Designing a minibinder against an ArsR/SmtB family transcription factor

The binder covers a long, mostly helical surface on an ArsR/SmtB family transcription factor from Sphingomonas, where hydrophobic patches lie among charged side chains. The binder itself has 86 residues in three helices. All structures and binding changes here are computed by a model, not measured.

Target sequence: MMENELFKALADPTRRAIFEKLAGGSMNASALRDGMKISQPAMSQHLAVLRSARLVREERQGRFVNYEVDPEGLALIATWLTKYRAYWPARIDALKILLKDMEP

Starting binder: SEEEKEEKKKILKNRLDYLLSVGERVEVLQFILNFFEKNKDNPKIKEILKDPEVKEGIKELKEMLKDLEEELKEKIDEIEEELKSL

Predicted structure:
């Protein structure tokens, strides 16, 4: 469940760039668009995908809506990546075996 | 013989498509693992990285993915060369 949403959300280089910008601090959508050639509706869609994947969250500062990296979502991702002890080694080893057995 | 060449091209193209999709997934995993390391001084990330299993797990997974990425590139290159020869 989380795996598919993570891969979808971060497959897009624009969303990776947005996510990295937010690691530097909370920003509103207009500040995020600064230096990027994307429309406000496109930015809104990118932010929605990132929010759905629990990578970013809204932060309210009075009447303004800012975005920031989502620490709860990131904690779940970090746990998934690291505490599923057999999962990643087994998948990577299986892929390596497949590559060795795959004839060109 | 021409039919055999066309069938082999289809098989190799399907394998290439699959391996490229694996490469995209590896890129995403490397991005998020690098994100944690790049931002380790951010208080929200620093809190996550306090767990030594998480911290060590990220390091180990990055190393395993690097090895896989190298083997993947070698296989992709082999398939692309075989396609050129057909």
């Amino acid at each position: 469940m989380m795996e598919n949403e993570l891969f979808k959300a971060l497959a897009d280089p624009t969303r990776r760039a947005i996510f990295e910008k937010l690691a530097g601090g909370s920003m509103n959508a207009s500040a995020l668009r600064d230096g990027m050639k994307i429309s406000q509706p496109a930015m809104s869609q990118h932010l929605a995908v990132l929010r759905s994947a629990r990578l970013v969250r809204e932060e309210r500062q009075g009447r303004f809506v800012n975005y920031e990296v989502d620490p709860e979502g990131l904690a779940l991702i970090a746990t998934w990546l690291t505490k599923y002890r057999a999962y990643w080694p087994a998948r990577i080893d299986a892929l390596k075996i497949l590559l060795k057995d795959m004839e060109p | 013989s021409e039919e055999e060449k066309e069938e082999k091209k289809k098989i190799l193209k399907n394998r290439l498509d699959y391996l490229l999709s694996v490469g995209e997934r590896v890129e995403v995993l490397q991005f998020i693992l690098n994100f944690f390391e790049k931002n380790k001084d951010n208080p929200k990330i620093k809190e996550i990285l306090k767990d030594p299993e998480v911290k060590e797990g990220i390091k180990e997974l990055k190393e395993m993915l690097k090895d896989l990425e190298e083997e993947l590139k070698e296989k992709i290159d082999e398939i692309e060369e075989e396609l050129k020869s057909l």

Each variant mutates the parent sequence, the best binder so far.

1. Problem: Binder R15 touches target M102 and hydrogen-bonds to the E103 backbone, while binder M64 meets target P89 and I92. True or false: R15->F + M64->L would boost predicted affinity. Solution: False; predicted affinity stays level, and the parent sequence stands. Both replacements keep the packing, so the lost hydrogen bond seems dispensable.

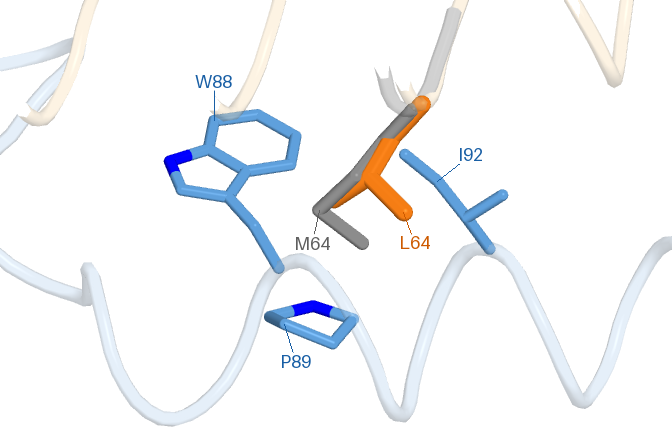
M64->L near target W88, P89 and I92, with the old side chain gray, the new one orange and target residues blue. These views use one predicted model apiece and draw its polar contacts as dashes; the text goes by what most predictions agree on, which may be fewer bonds.

2. Problem: In helix 1, binder L29 contacts target F7 and W88, and binder I32 contacts target L10 and F19. Tell me whether L29->M + I32->W affects binding. Solution: It seems to: predicted binding weakens sharply, and the variant is dropped. M29 adds target W80, and W32 adds target L55, L74 and I77. More contact need not mean better fit, and tryptophan may be too bulky here.

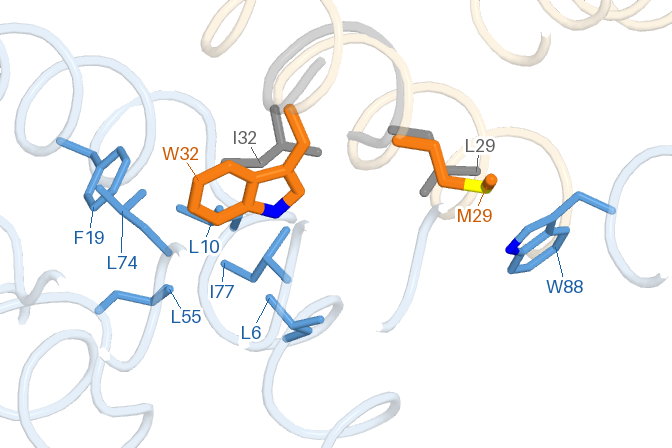
I32->W + L29->M among target L6, L10, F19, L55, L74, I77 and W88.

3. Problem: Binder F36 rests on target L74 and A78. In helix 3, I79 contacts target P104, which binder E78 grazes. Weaker or stronger: the binder with F36->N + E78->K + I79->P? Solution: Much weaker, the model predicts, so nothing is kept. N36 touches only target L81, K78 meets target P104, and P79 has no steady contact. Losing aromatic packing and putting proline in a helix are both plausible causes.

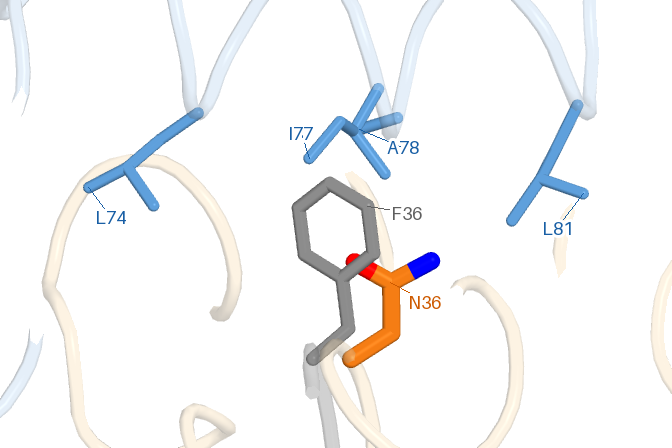
F36->N near target L74, I77, A78 and L81.

4. Problem: Binder E27 and G57 skim target R16 and T82, respectively, and I48 in helix 2 lies against target L74 and A75. Does E27->I + I48->L + G57->E give better affinity than the parent sequence has? Solution: No, about equal predicted affinity, so the parent stays. I27 still skims target R16, L48 shifts to target A78, and E57 forms a salt bridge with target R85. Contacts lost elsewhere may offset that bridge.

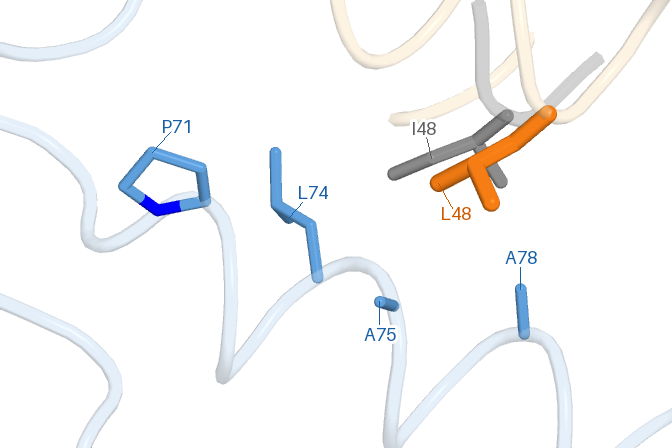
I48->L beside target P71, L74, A75 and A78.

5. Problem: In helix 3, E71 touches target K96, binder I79 touches target P104, and binder E82 has no steady partner. Where does E71->W + I79->Y + E82->A land relative to the parent sequence? Solution: On par in the prediction, and it is not adopted. W71 spreads over target L95, K96 and L99, while binder Y79 and A82 meet target P104. Extra packing at this end apparently adds little.

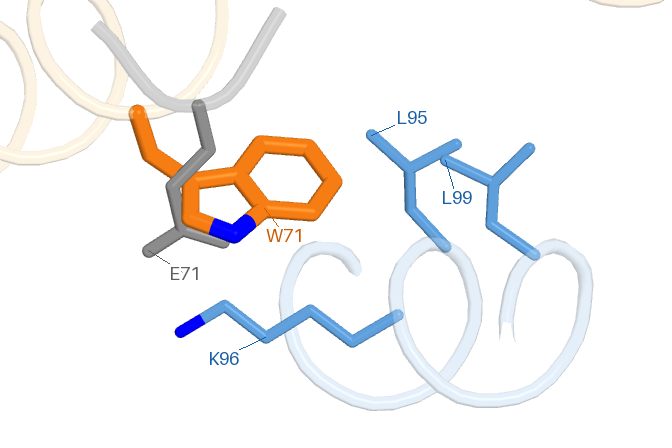
E71->W near target L95, K96 and L99.

6. Problem: Binder L19 contacts target L99 and M102. In helix 2, K44 touches target P71 and pairs with target E68, close to the positive target R57. What's the likely effect of L19->A + K44->Y? Solution: Likely a gain in predicted binding, and this becomes the parent sequence. A19 has no steady contact, while Y44 hydrogen-bonds to target R57 and E68 and still touches P71. Relief of charge repulsion may explain the gain, though neither mutation is tested alone.

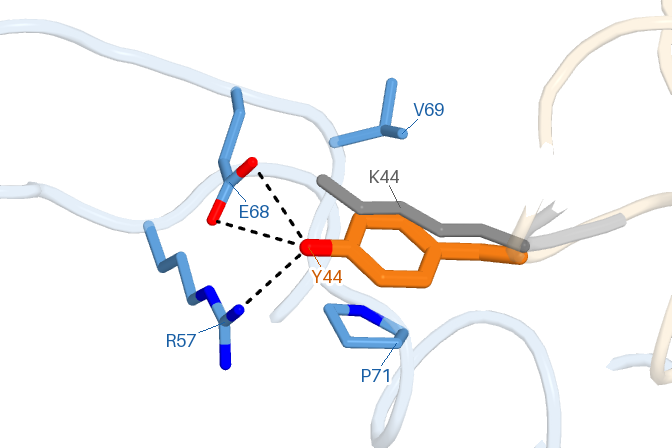
K44->Y beside target R57, E68, V69 and P71.

7. Problem: Binder F31 nestles among target L10, R16, F19 and E20. Binder loop residue N39 touches target A23, and binder I48 touches target L74 and A75. True or false: F31->D + N39->V + I48->L would boost predicted affinity. Solution: False; predicted affinity falls steeply, and the parent stays. D31 makes only a salt bridge with target R16, V39 meets target E20 and A23, and L48 moves to target A78. The bridge probably cannot replace the ring's broad packing.

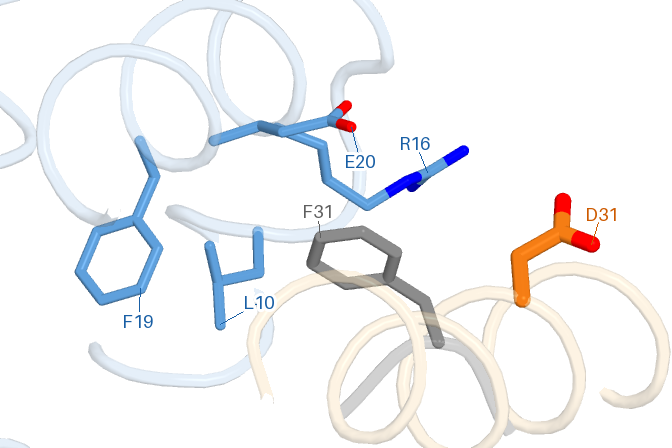
F31->D among target L10, R16, F19 and E20.

8. Problem: Binder I48 sits on target L74 and A75, and binder E78 now rests on target P104. Tell me whether I48->Q + E78->P affects binding. Solution: It doesn't appear to in the model, so neither is kept. Q48 contacts target A75 and A78, while P78 loses its partner. Both positions seem tolerant.

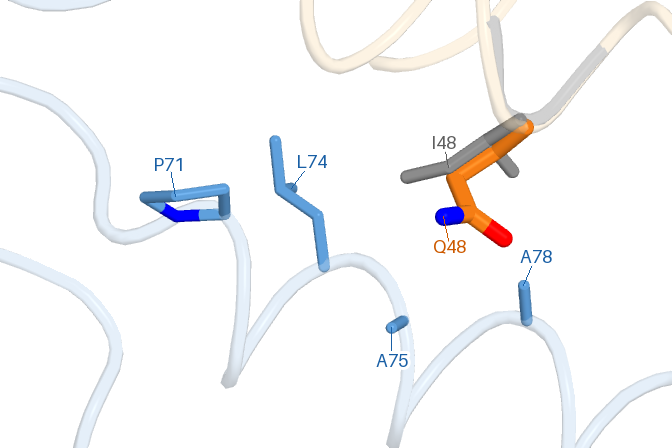
I48->Q near target P71, L74, A75 and A78.

9. Problem: Binder F36 now contacts target L74, I77 and A78. In helix 3, G57 grazes target T82, and M64 meets target P89 and I92. Weaker or stronger: the binder with F36->Y + G57->V + M64->Q? Solution: Stronger, by prediction, making this the parent sequence. Y36 stays against target L74 and I77 and hydrogen-bonds to the L74 backbone. V57 reaches target L81 and R85, and Q64 keeps methionine's partners. The added hydroxyl and valine's packing may both help, but their shares cannot be separated.

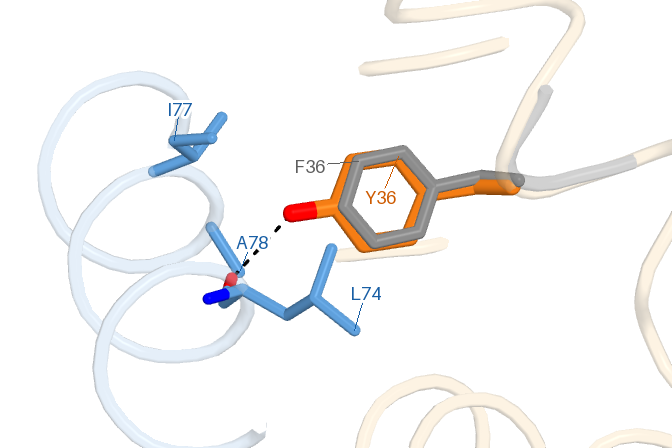
F36->Y beside target L74, I77 and A78.

10. Problem: Binder K13 has no steady partner, R15 contacts target M102 and the E103 backbone, and binder E71 touches target K96. Does K13->E + R15->D + E71->H give better affinity than the parent sequence has? Solution: No, about equal computed affinity, and the parent stands. E13 remains free, D15 keeps only target M102, and H71 keeps target K96. Charge at these positions seems to matter little.

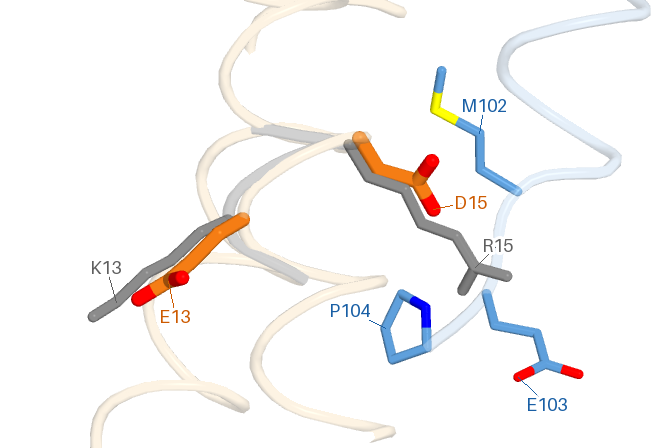
R15->D + K13->E with target M102, E103 and P104.

11. Problem: Binder I11 makes no lasting contact, while R15 touches target M102 and hydrogen-bonds to the E103 backbone. Where does I11->R + R15->D land relative to the parent sequence? Solution: On par in the model, so it is set aside. D15 stays on target M102, and R11 takes over the backbone bond, plausibly an even trade.

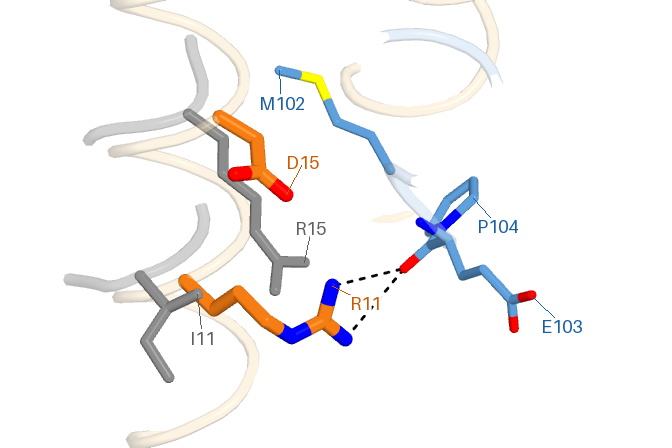
R15->D + I11->R with target M102, E103 and P104.

12. Problem: Binder N39 hydrogen-bonds to target E20 and touches A23, while binder E71 meets target K96. What's the likely effect of N39->Y + E71->H? Solution: Likely no real change in predicted binding, and the parent stays. Y39 adds packing against target E20, but both positions keep their partners, which may explain the tie.

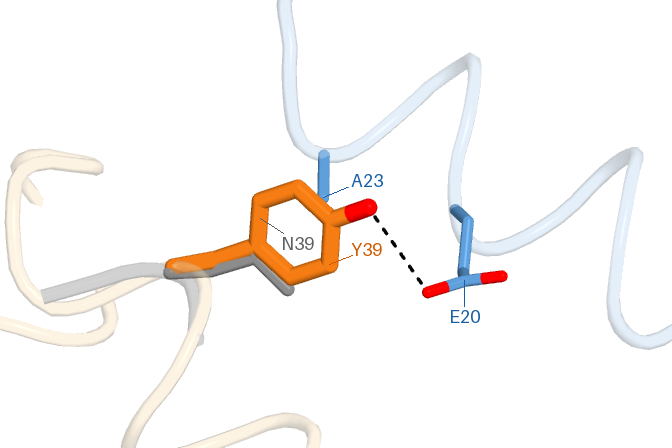
N39->Y beside target E20 and A23.

13. Problem: Binder R25 forms a salt bridge with target E3 and touches F7, while binder L68 lies against target I92, L95 and K96. True or false: R25->H + L68->R would boost predicted affinity. Solution: False; predicted affinity goes down, and the variant is dropped. H25 keeps only target F7. R68 keeps only target K96, bringing positive charges together, a likely source of the loss.

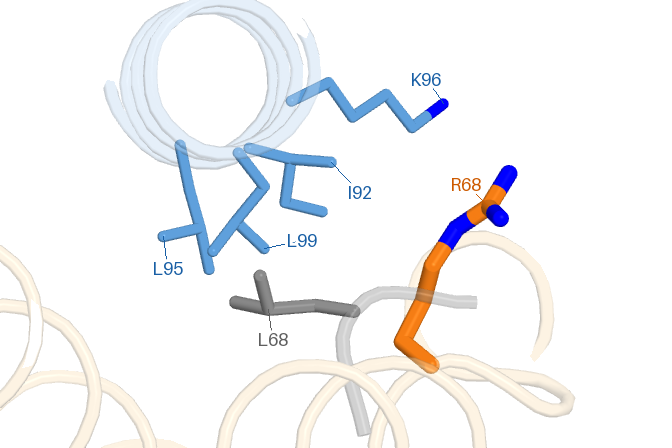
L68->R near target I92, L95, K96 and L99.

14. Problem: Binder R25 engages target E3 and F7, binder N42 hydrogen-bonds to the target A23 backbone, and binder I48 touches target L74 and A75. Tell me whether R25->K + N42->K + I48->L affects binding. Solution: It doesn't appear to in the prediction, so the parent remains. K25 loses the salt bridge, K42 loses the hydrogen bond, and L48 keeps both partners. Neither polar link seems essential.

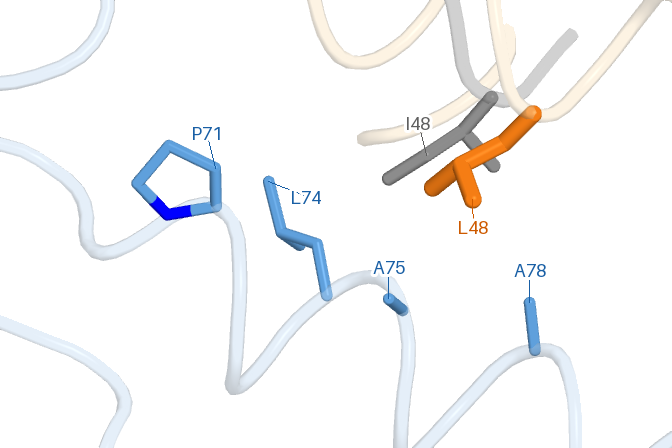
I48->L near target P71, L74, A75 and A78.

15. Problem: Binder R15 contacts target M102 and E103, binder E53 touches target T82 and pairs with R85, and binder Q64 meets target P89 and I92. Weaker or stronger: the binder with R15->L + E53->A + Q64->T? Solution: Weaker, as modelled, and it is not kept. The binder sits differently, with L15 on target L95 and A53 out of steady contact. T64 touches target L81 and Y84 and hydrogen-bonds to R85. With the whole binder displaced, the contacts cannot single out a cause.

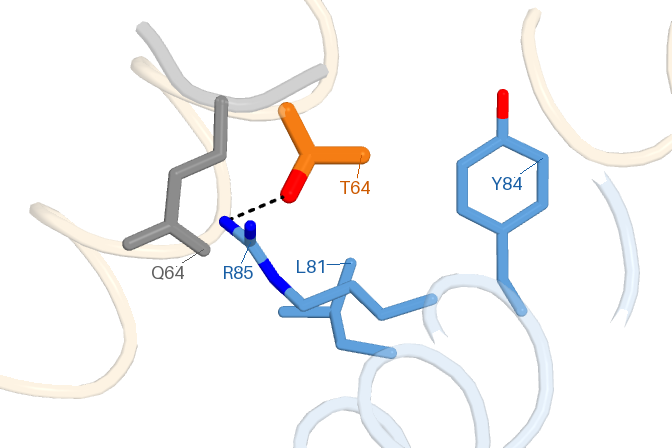
Q64->T near target L81, Y84 and R85, with the old binder overlaid on the new placement.

16. Problem: In helix 3, V54 touches target A78 and T82, and binder L68 touches target I92, L95 and K96. Does V54->L + L68->V give better affinity than the parent sequence has? Solution: No, about equal predicted affinity, so the parent stands. L54 adds target L81, while V68 keeps only target K96. Valine gives up the same contacts as arginine does in variant 13, which suggests that charge contributes to that earlier loss.

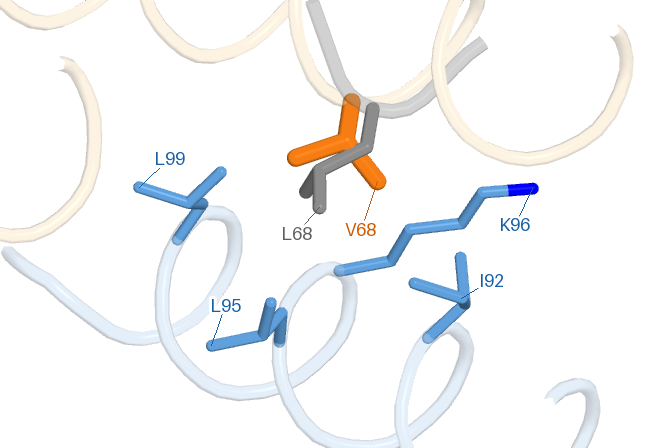
L68->V near target I92, L95, K96 and L99.

The best design overall is variant 9, which carries L19->A + F36->Y + K44->Y + G57->V + M64->Q. It is predicted to bind better than the starting binder, and its interface is modelled with confidence.

Final binder: SEEEKEEKKKILKNRLDYALSVGERVEVLQFILNFYEKNKDNPYIKEILKDPEVKEVIKELKEQLKDLEEELKEKIDEIEEELKSL

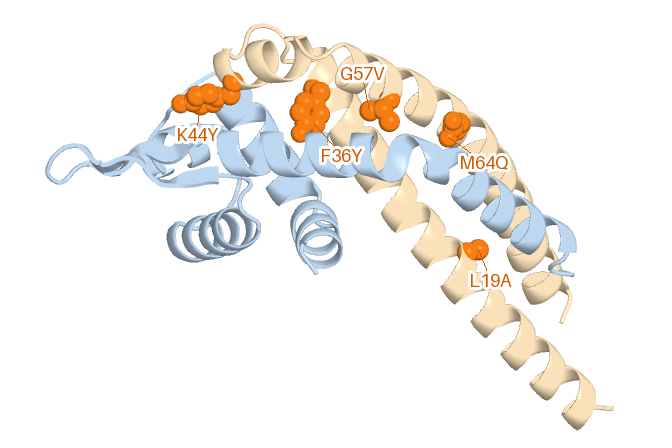
The final complex, with the target pale blue, the binder pale orange and side chains that differ from the start as orange spheres.

For this target, the predictions favor a hydrophobic face on binder helix 1, with aromatic F31 against target L10 and F19 and a moderately sized aliphatic residue at binder position 32. They also favor rings that can hydrogen-bond: binder Y36 at the target L74 backbone, and binder Y44 between target R57 and E68. On helix 3, they favor valine at 57 against target L81 and R85, and an uncharged aliphatic residue at 68. Binder positions 15, 48 and 71 appear more forgiving.

These preferences are inferred from mutations made in groups. With that caveat, the predictions argue against small polar residues at binder positions 31 and 36, tryptophan at 32, proline at 79, and a positive charge at 68 beside target K96.